The target is the bacterial large ribosomal subunit protein uL23.

Target sequence: MRGTLVLLRPVITERSMTETGSGRYTFEVIKDATKQEIAAAVAEAFKVDVVDVNTMTVRGKERRLGRRIGRRPDWKKAIVTIAEGQKIERYFVEGV

Starting minibinder sequence: SEEEEKEELVEMLYKVAEKIEKIPVEDYEEVAKAQGAPGISKEEMARMLRRLAELIKKQGLKAAEYALDLEFQARMFLVYLKQKEQ

Co-folded model of the target and the binder:
């Protein structure tokens, strides 16, 4: 087994969809992903020019499990800015 | 143009389907698990991608809107395959 999948899924929220109007697209990525790896993966997957990548760790939500308290694992989010005039098609379909 | 986008998507889907059938099953399964599809065999994934490509050819890009997860999965396999060429 070889190859590291960097991008896991698109992150679709009201905020992330609003940011697509400014050329910013949000993804969940593996914890060990570097900004360079994320940029390369987005560029290859969607055939766009990536200008910037911002990453942040999102703290997992606390939840109760009976008499115990557990926490979902932390996950890594990347906001990818693509070149002006480009877009990632079908990132999310608004309305049907 | 929309016709160019359609042709590129169809070509990508067929290309990924063909290459998925050739990769080791262990490599396929790791990518599929990361993408939330651990129970779909590589042969089944290839059939789904080809079917989607055929629907897009017949119905246009609108058909892709009903299969966004499958399109995303195909793009992740494309990235994986590119890495293997290194």
């Amino acid at each position: 087994m070889r190859g590291t999948l960097v991008l896991l899924r698109p992150v679709i929220t009201e905020r992330s969809m609003t940011e697509t109007g400014s050329g910013r697209y949000t993804f969940e990525v593996i914890k060990d992903a570097t900004k360079q790896e994320i940029a390369a993966a987005v560029a290859e997957a969607f055939k766009v020019d990536v200008v910037d990548v911002n990453t942040m760790t999102v703290r997992g939500k606390e939840r109760r499990l009976g008499r115990r308290i557990g926490r979902r694992p932390d996950w890594k989010k990347a906001i990818v800015t693509i070149a002006e005039g480009q877009k990632i098609e079908r990132y999310f379909v608004e309305g049907v | 143009s929309e016709e160019e986008e359609k042709e590129e998507l169809v070509e990508m889907l067929y290309k990924v389907a063909e290459k998925i059938e050739k990769i080791p099953v262990e490599d396929y399964e790791e990518v599929a698990k990361a993408q939330g599809a651990p129970g779909i065999s590589k042969e089944e994934m290839a059939r789904m991608l080809r079917r989607l490509a055929e629907l897009i050819k017949k119905q246009g890009l609108k058909a892709a809107e009903y299969a966004l997860d499958l399109e995303f999965q195909a793009r992740m396999f494309l990235v994986y395959l590119k890495q293997k060429e290194q």

Every structure and binding outcome here is a computed prediction, with no affinity measurement behind it.

## Candidate 1

Problem: With the starting binder as the baseline, what does D27I/L68D do?

Solution: It ranks worse and is dropped. Binder Asp27 has no lasting target contact, but Leu68 rests against the target's Arg90, Phe92 and Val93. The mutant cannot be placed reliably, perhaps because a short, charged aspartate suits this largely nonpolar patch poorly.

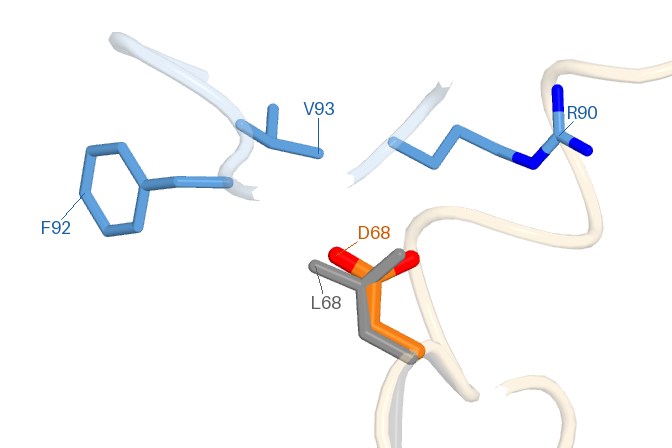
L68D is overlaid on the baseline pose near target Arg90, Phe92 and Val93, with the old side chain gray, the new one orange and target residues blue. The close-ups each come from a single predicted structure, whose polar contacts are dashed; the text goes by what most predictions agree on, which may be fewer bonds.

## Candidate 2

Problem: How does G36R/L78W compare with the starting binder?

Solution: The pair is predicted to boost binding greatly and becomes the baseline. In a binder loop, Gly36 makes no steady contact, whereas Arg36 lies against target Arg9 despite their shared charge. On helix 5, Leu78 only grazes target Glu44, while Trp78 leans on it and forms a hydrogen bond. Binder Ala64 and Gln83 also settle against target Arg90 and Thr4, respectively. The larger side chains plausibly help by covering more surface, though their contributions cannot be separated.

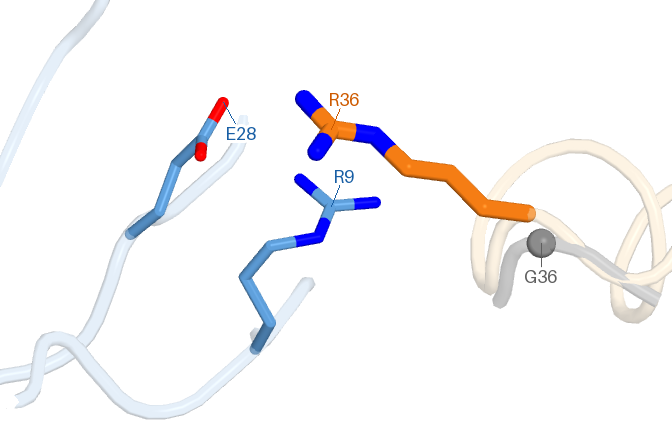
G36R is shown with target Arg9 and Glu28.

## Candidate 3

Problem: What follows from E71Y/Y80S, both on binder helix 5?

Solution: The modelled interaction gets much weaker. In the baseline, Glu71 forms a salt bridge with target Arg90, and Tyr80 touches target Thr4. One mutation removes the negative charge and the other a large ring, so either could explain why no dependable binding position emerges.

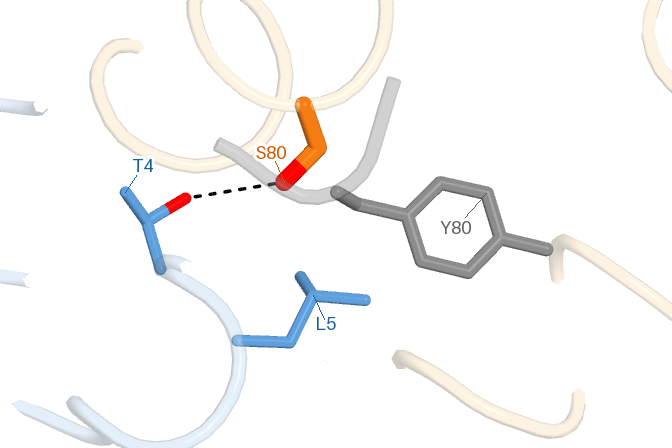
Y80S is shown beside target Thr4 and Leu5.

## Candidate 4

Problem: How does the binder respond to V31L/A64S/E65D?

Solution: It ranks far worse, and its placement becomes uncertain. Baseline Val31 meets target Leu5, Ala64 meets Arg90, and Glu65 meets Arg90 and Val93. The mutations respectively add bulk, add polarity and shorten a side chain. All are chemically modest, and the contacts do not explain so large a drop.

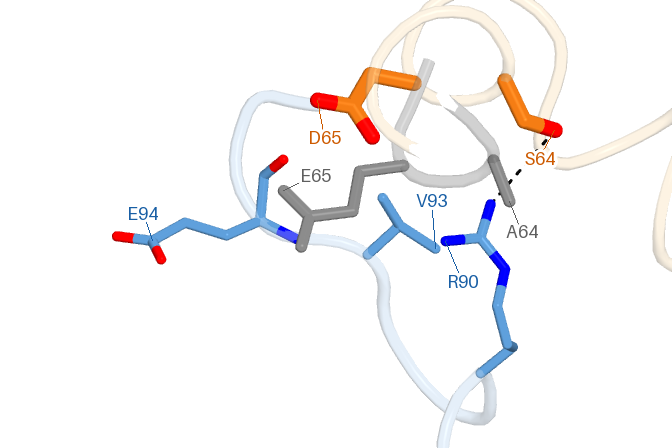
A64S and E65D appear with target Arg90, Val93 and Glu94.

## Candidate 5

Problem: What is the effect of E5P/E71H?

Solution: The pair is predicted to diminish binding sharply. Both binder glutamates form salt bridges with target Arg90, although Glu5 also sits near the like-charged Glu89. Neither replacement is acidic, and proline may disturb helix 1. Leaving Arg90 without these partners could be why the complex cannot be modelled with confidence.

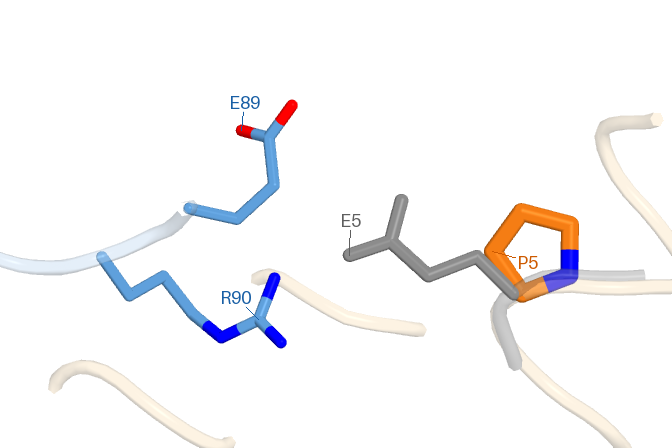
E5P is overlaid on the baseline pose near target Glu89 and Arg90.

## Candidate 6

Problem: Where does A34R/M76Q rank against the baseline?

Solution: It ranks much worse, with no trustworthy arrangement on the target. The backbone of binder Ala34 hydrogen bonds to target Arg9, and Met76 lies against target Leu7. An arginine at 34 may repel Arg9, while glutamine offers a polar amide to a leucine that probably prefers methionine's greasy chain.

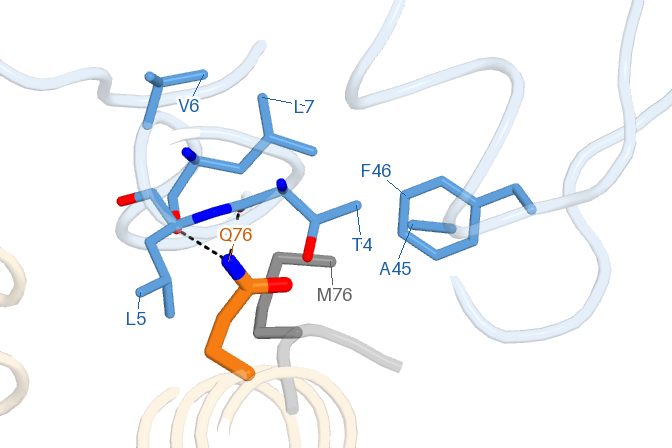
M76Q is shown among target Thr4, Leu5, Leu7, Ala45 and Phe46.

## Candidate 7

Problem: What happens with F72L/K84H?

Solution: The modelled interaction becomes far weaker. Binder Phe72 nestles among the target's Leu8, Arg9, Pro10, Phe27 and Phe46, whereas Lys84 only brushes Met1. The mutant's position is unresolved. F72L is the likelier cause, since leucine stays hydrophobic but lacks the broad aromatic face that fills this site.

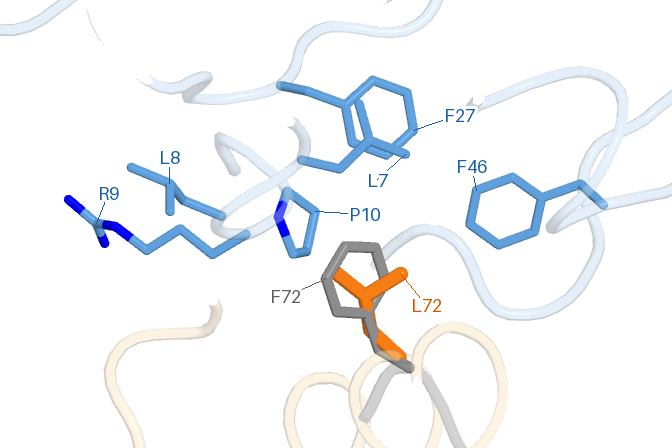
F72L is shown with target Leu7, Leu8, Arg9, Pro10, Phe27 and Phe46.

## Candidate 8

Problem: How does R36L/R75F/Q83H fare?

Solution: It ranks far worse and has no clear docking position. Baseline Arg36 touches target Arg9. Arg75 lies along target Ala45 and Phe46, hydrogen bonding to the Ala45 backbone, and Gln83 bonds to the Thr4 backbone. Removing the binder arginines should ease repulsion near target Arg9 and Arg90, but lost reach and hydrogen bonding apparently matter more.

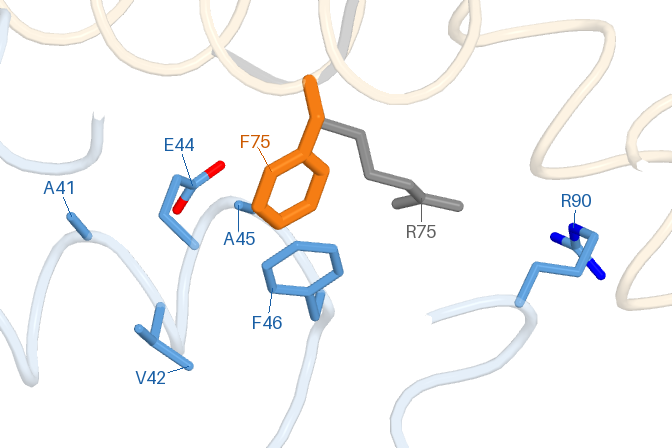
R75F is overlaid on the baseline pose near target Ala45, Phe46 and Arg90.

## Candidate 9

Problem: What does R75Q/Y80L do to the interaction?

Solution: It is predicted to diminish binding heavily, leaving the binder's placement in doubt. Glutamine can donate hydrogen bonds, but may be too short to reach the target's Ala45 backbone as Arg75 does. Leucine, meanwhile, offers target Thr4 less surface than Tyr80.

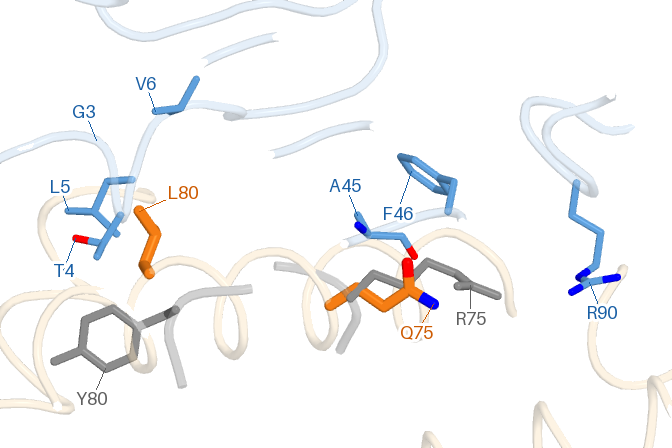
R75Q and Y80L are overlaid on the baseline pose near target Thr4, Leu5, Ala45, Phe46 and Arg90.

## Candidate 10

Problem: What comes of A34L/P38D/L81I?

Solution: The modelled interaction gets stronger, and this candidate becomes the baseline, retaining G36R/L78W. Binder Leu34 rests against target Arg2 and Leu5, in place of Ala34's backbone bond to Arg9. Positions 38 and 81 make no steady contact before or after. The added nonpolar surface at 34 is a plausible cause, though it is not tested alone.

The binder also shifts. Its Arg36 leaves target Arg9 to touch Leu8 and form a salt bridge with Glu28. Its Gln35 trades a hydrogen bond to the Leu8 backbone for one to the Leu5 backbone, Leu68 meets target Tyr91, and Glu5 no longer sits near target Glu89.

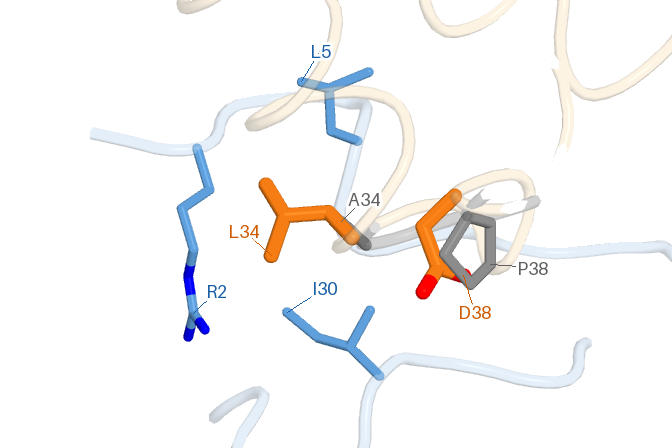
A34L and P38D are shown with target Arg2, Leu5 and Ile30, with the old binder overlaid on the new pose.

## Candidate 11

Problem: How does E71K/Y80H compare with the new baseline?

Solution: It ranks much worse, and no reliable complex emerges. Binder Glu71 now pairs with target Arg90 while also touching and hydrogen bonding to Tyr91, so lysine would put a positive charge where a negative one fits. Tyr80 covers target Arg2 and Leu5, which the smaller, more polar histidine may do less well.

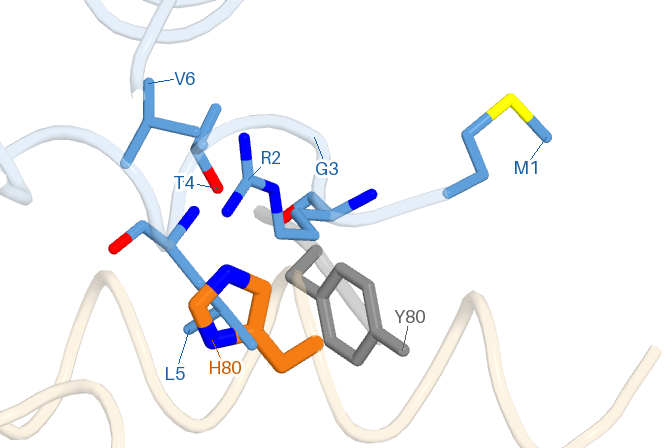
Y80H is overlaid on the baseline pose beside target Arg2, Thr4 and Leu5.

## Candidate 12

Problem: What results from Q35Y/Y80L?

Solution: The modelled interaction gets far weaker, with the binder's location uncertain. Baseline Gln35 and Tyr80 both contact target Leu5, and Gln35 hydrogen bonds to its backbone. A rigid ring at 35 may not reproduce that bond, while leucine at 80 may fail to span target Arg2 and Leu5.

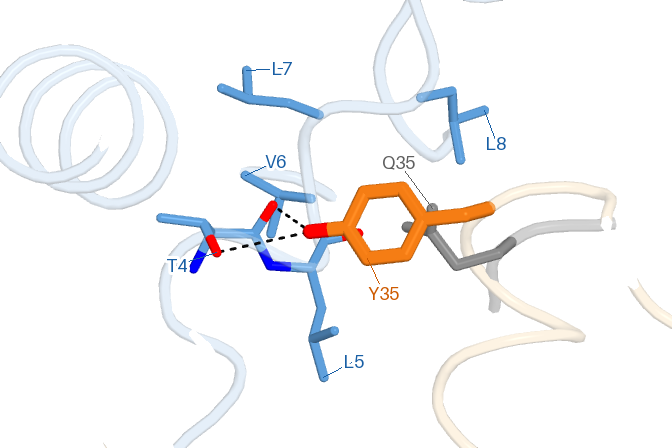
Q35Y is shown along target Thr4, Leu5, Val6, Leu7 and Leu8.

## Candidate 13

Problem: What if the binder carries E71I/R75L?

Solution: The pair is predicted to diminish binding greatly. Baseline Glu71 and Arg75 each touch and hydrogen bond to target Tyr91. Nonpolar side chains can supply neither those bonds nor Glu71's salt bridge to target Arg90, which may explain the lack of a convincing docked structure.

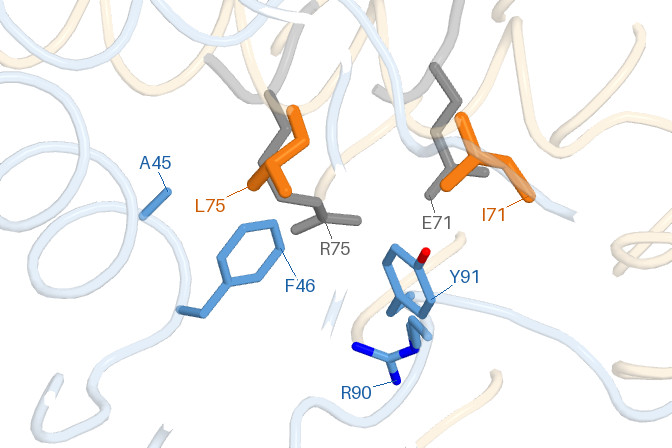
E71I and R75L appear with target Ala45, Phe46, Arg90 and Tyr91.

## Candidate 14

Problem: How does L34K/Q35F on binder helix 2 rank?

Solution: It ranks far worse and cannot be positioned with confidence. Leu34 lies against target Arg2 and Leu5, so lysine would bring a like charge toward Arg2. Phenylalanine lacks the amide with which Gln35 bonds to the Leu5 backbone. Either change could be responsible.

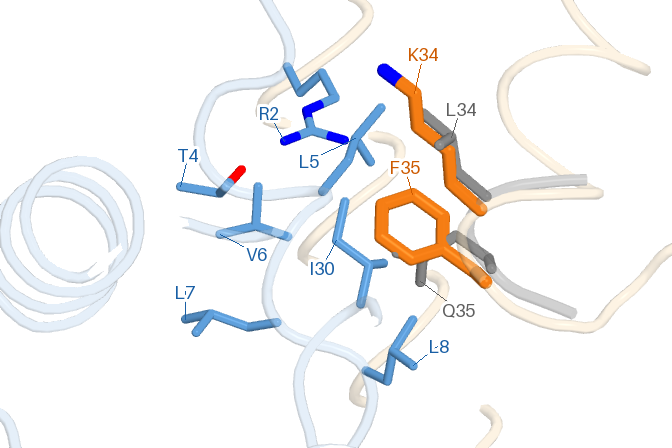
L34K and Q35F are overlaid on the baseline pose near target Arg2, Leu5 and Ile30.

## Candidate 15

Problem: What does L68G/R75P bring about?

Solution: The modelled interaction becomes much weaker, and no firm placement is found. Binder Leu68 and Arg75 both rest against target Tyr91. Glycine has no side chain to offer it, and proline cannot replace Arg75's hydrogen bond. Both also tend to destabilize helices, so helix 5 itself may suffer.

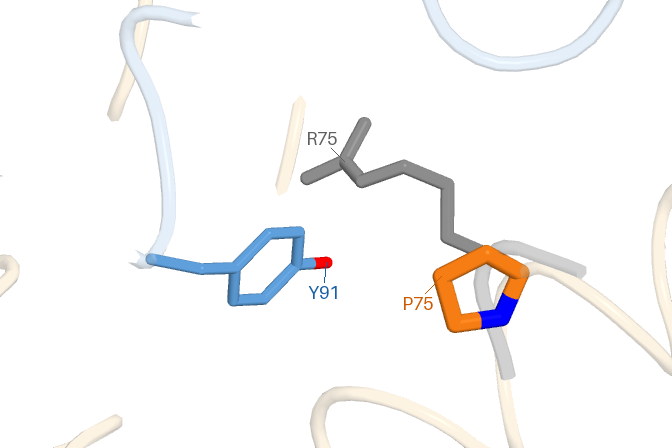
R75P is overlaid on the baseline pose next to target Tyr91.

## Candidate 16

Problem: Where does E71D/M76I/V79F leave the design?

Solution: It ranks much worse, with its binding position unsettled. Aspartate keeps Glu71's charge but may fall short of target Arg90 and Tyr91. Flexible Met76 fits among target Thr4, Leu7, Ala45 and Phe46, where branched isoleucine may sit awkwardly. Val79 meets target Thr4, Glu44 and Ala45, which phenylalanine could crowd.

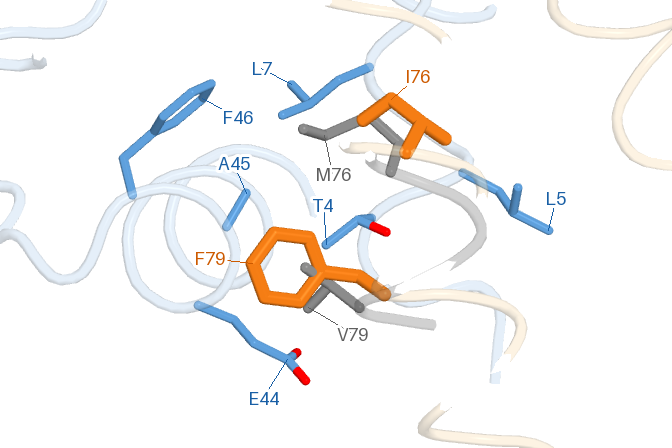
M76I and V79F are shown with target Thr4, Leu7, Glu44, Ala45 and Phe46.

## Candidate 17

Problem: What is the outcome of L68G/E71L/F72Y?

Solution: These mutations are predicted to diminish binding steeply, and the complex is poorly defined. All three binder positions contact target Tyr91 in the baseline. Glycine removes Leu68's bulk, and leucine removes Glu71's charge. Tyrosine adds a hydroxyl that may be unwelcome in Phe72's mostly nonpolar site, though its own effect is unknown.

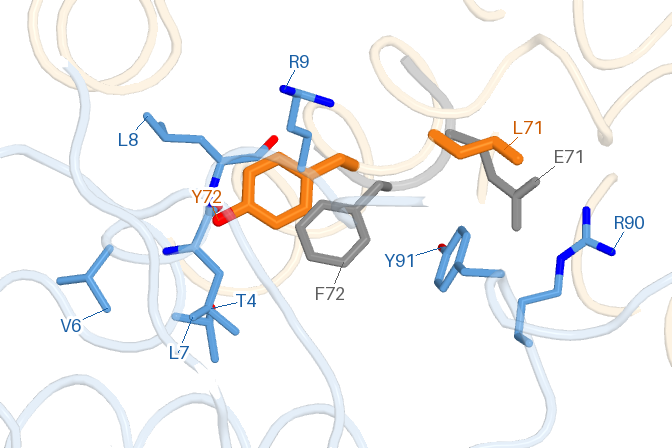
E71L and F72Y are overlaid on the baseline pose near target Leu7, Leu8, Arg9, Arg90 and Tyr91.

## Candidate 18

Problem: How does R36E/E71D/R75M measure up to the baseline?

Solution: The modelled interaction gets far weaker, with no credible placement. Reversing binder Arg36's charge would turn its salt bridge with target Glu28 into repulsion. Asp71 has less reach toward target Arg90, and Met75 cannot match Arg75's hydrogen bond to target Tyr91. Any of these could contribute.

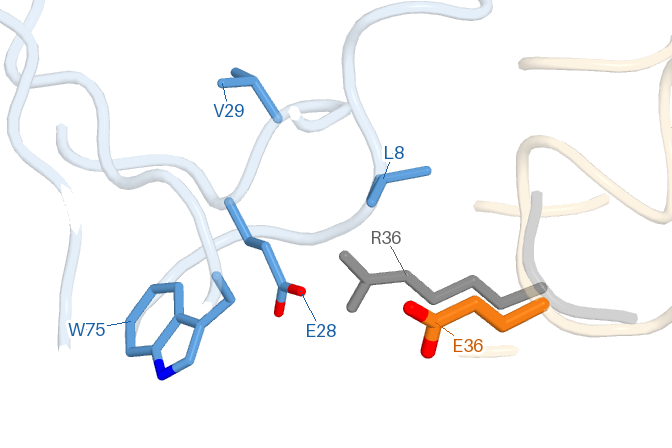
R36E is shown with target Leu8, Glu28, Val29 and Trp75.

## What the predictions favor

The best design is candidate 10, which carries A34L/G36R/P38D/L78W/L81I. It ranks far better than the starting binder, and its interface is modelled with confidence.

Final sequence: SEEEEKEELVEMLYKVAEKIEKIPVEDYEEVAKLQRADGISKEEMARMLRRLAELIKKQGLKAAEYALDLEFQARMFWVYIKQKEQ

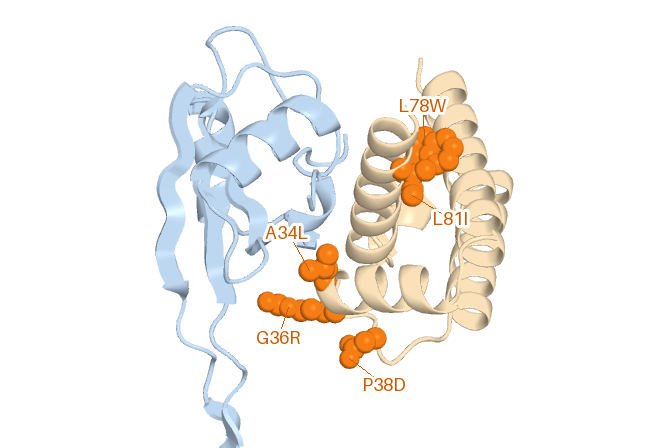
The final complex has the target in pale blue and the binder in pale orange, with side chains that differ from the start as orange spheres.

The predictions favor a nonpolar center on binder helix 5. Phe72 supplies an aromatic ring among target Leu7, Leu8, Arg9, Pro10, Phe27, Phe46 and Tyr91. Next to it, flexible Met76 and compact Val79 cover the surface around target Thr4 and Ala45. Target Leu5 is surrounded by binder Val31, Leu34, Phe77 and Tyr80, which suggests that this edge wants hydrophobic cover. Trp78 arrives with the largest gain but has no steady contact in the final model, so its role is uncertain.

Around that center, the models favor long polar side chains. Binder Glu71 pairs with target Arg90 and joins Arg75 in hydrogen bonding to Tyr91, which Leu68 also touches. Binder Arg36 pairs with target Glu28, while Gln35 and Gln73 bond to the backbones of target Leu5 and Leu8, respectively.

Because every mutation comes in a group, the cautions are inferences. The predictions argue against removing, reversing or shortening the acid at binder position 71, replacing Arg36 or Arg75, shrinking Phe72 or Tyr80, placing a positive charge at 34 or a ring at 35, and putting glycine or proline into the contacting helices.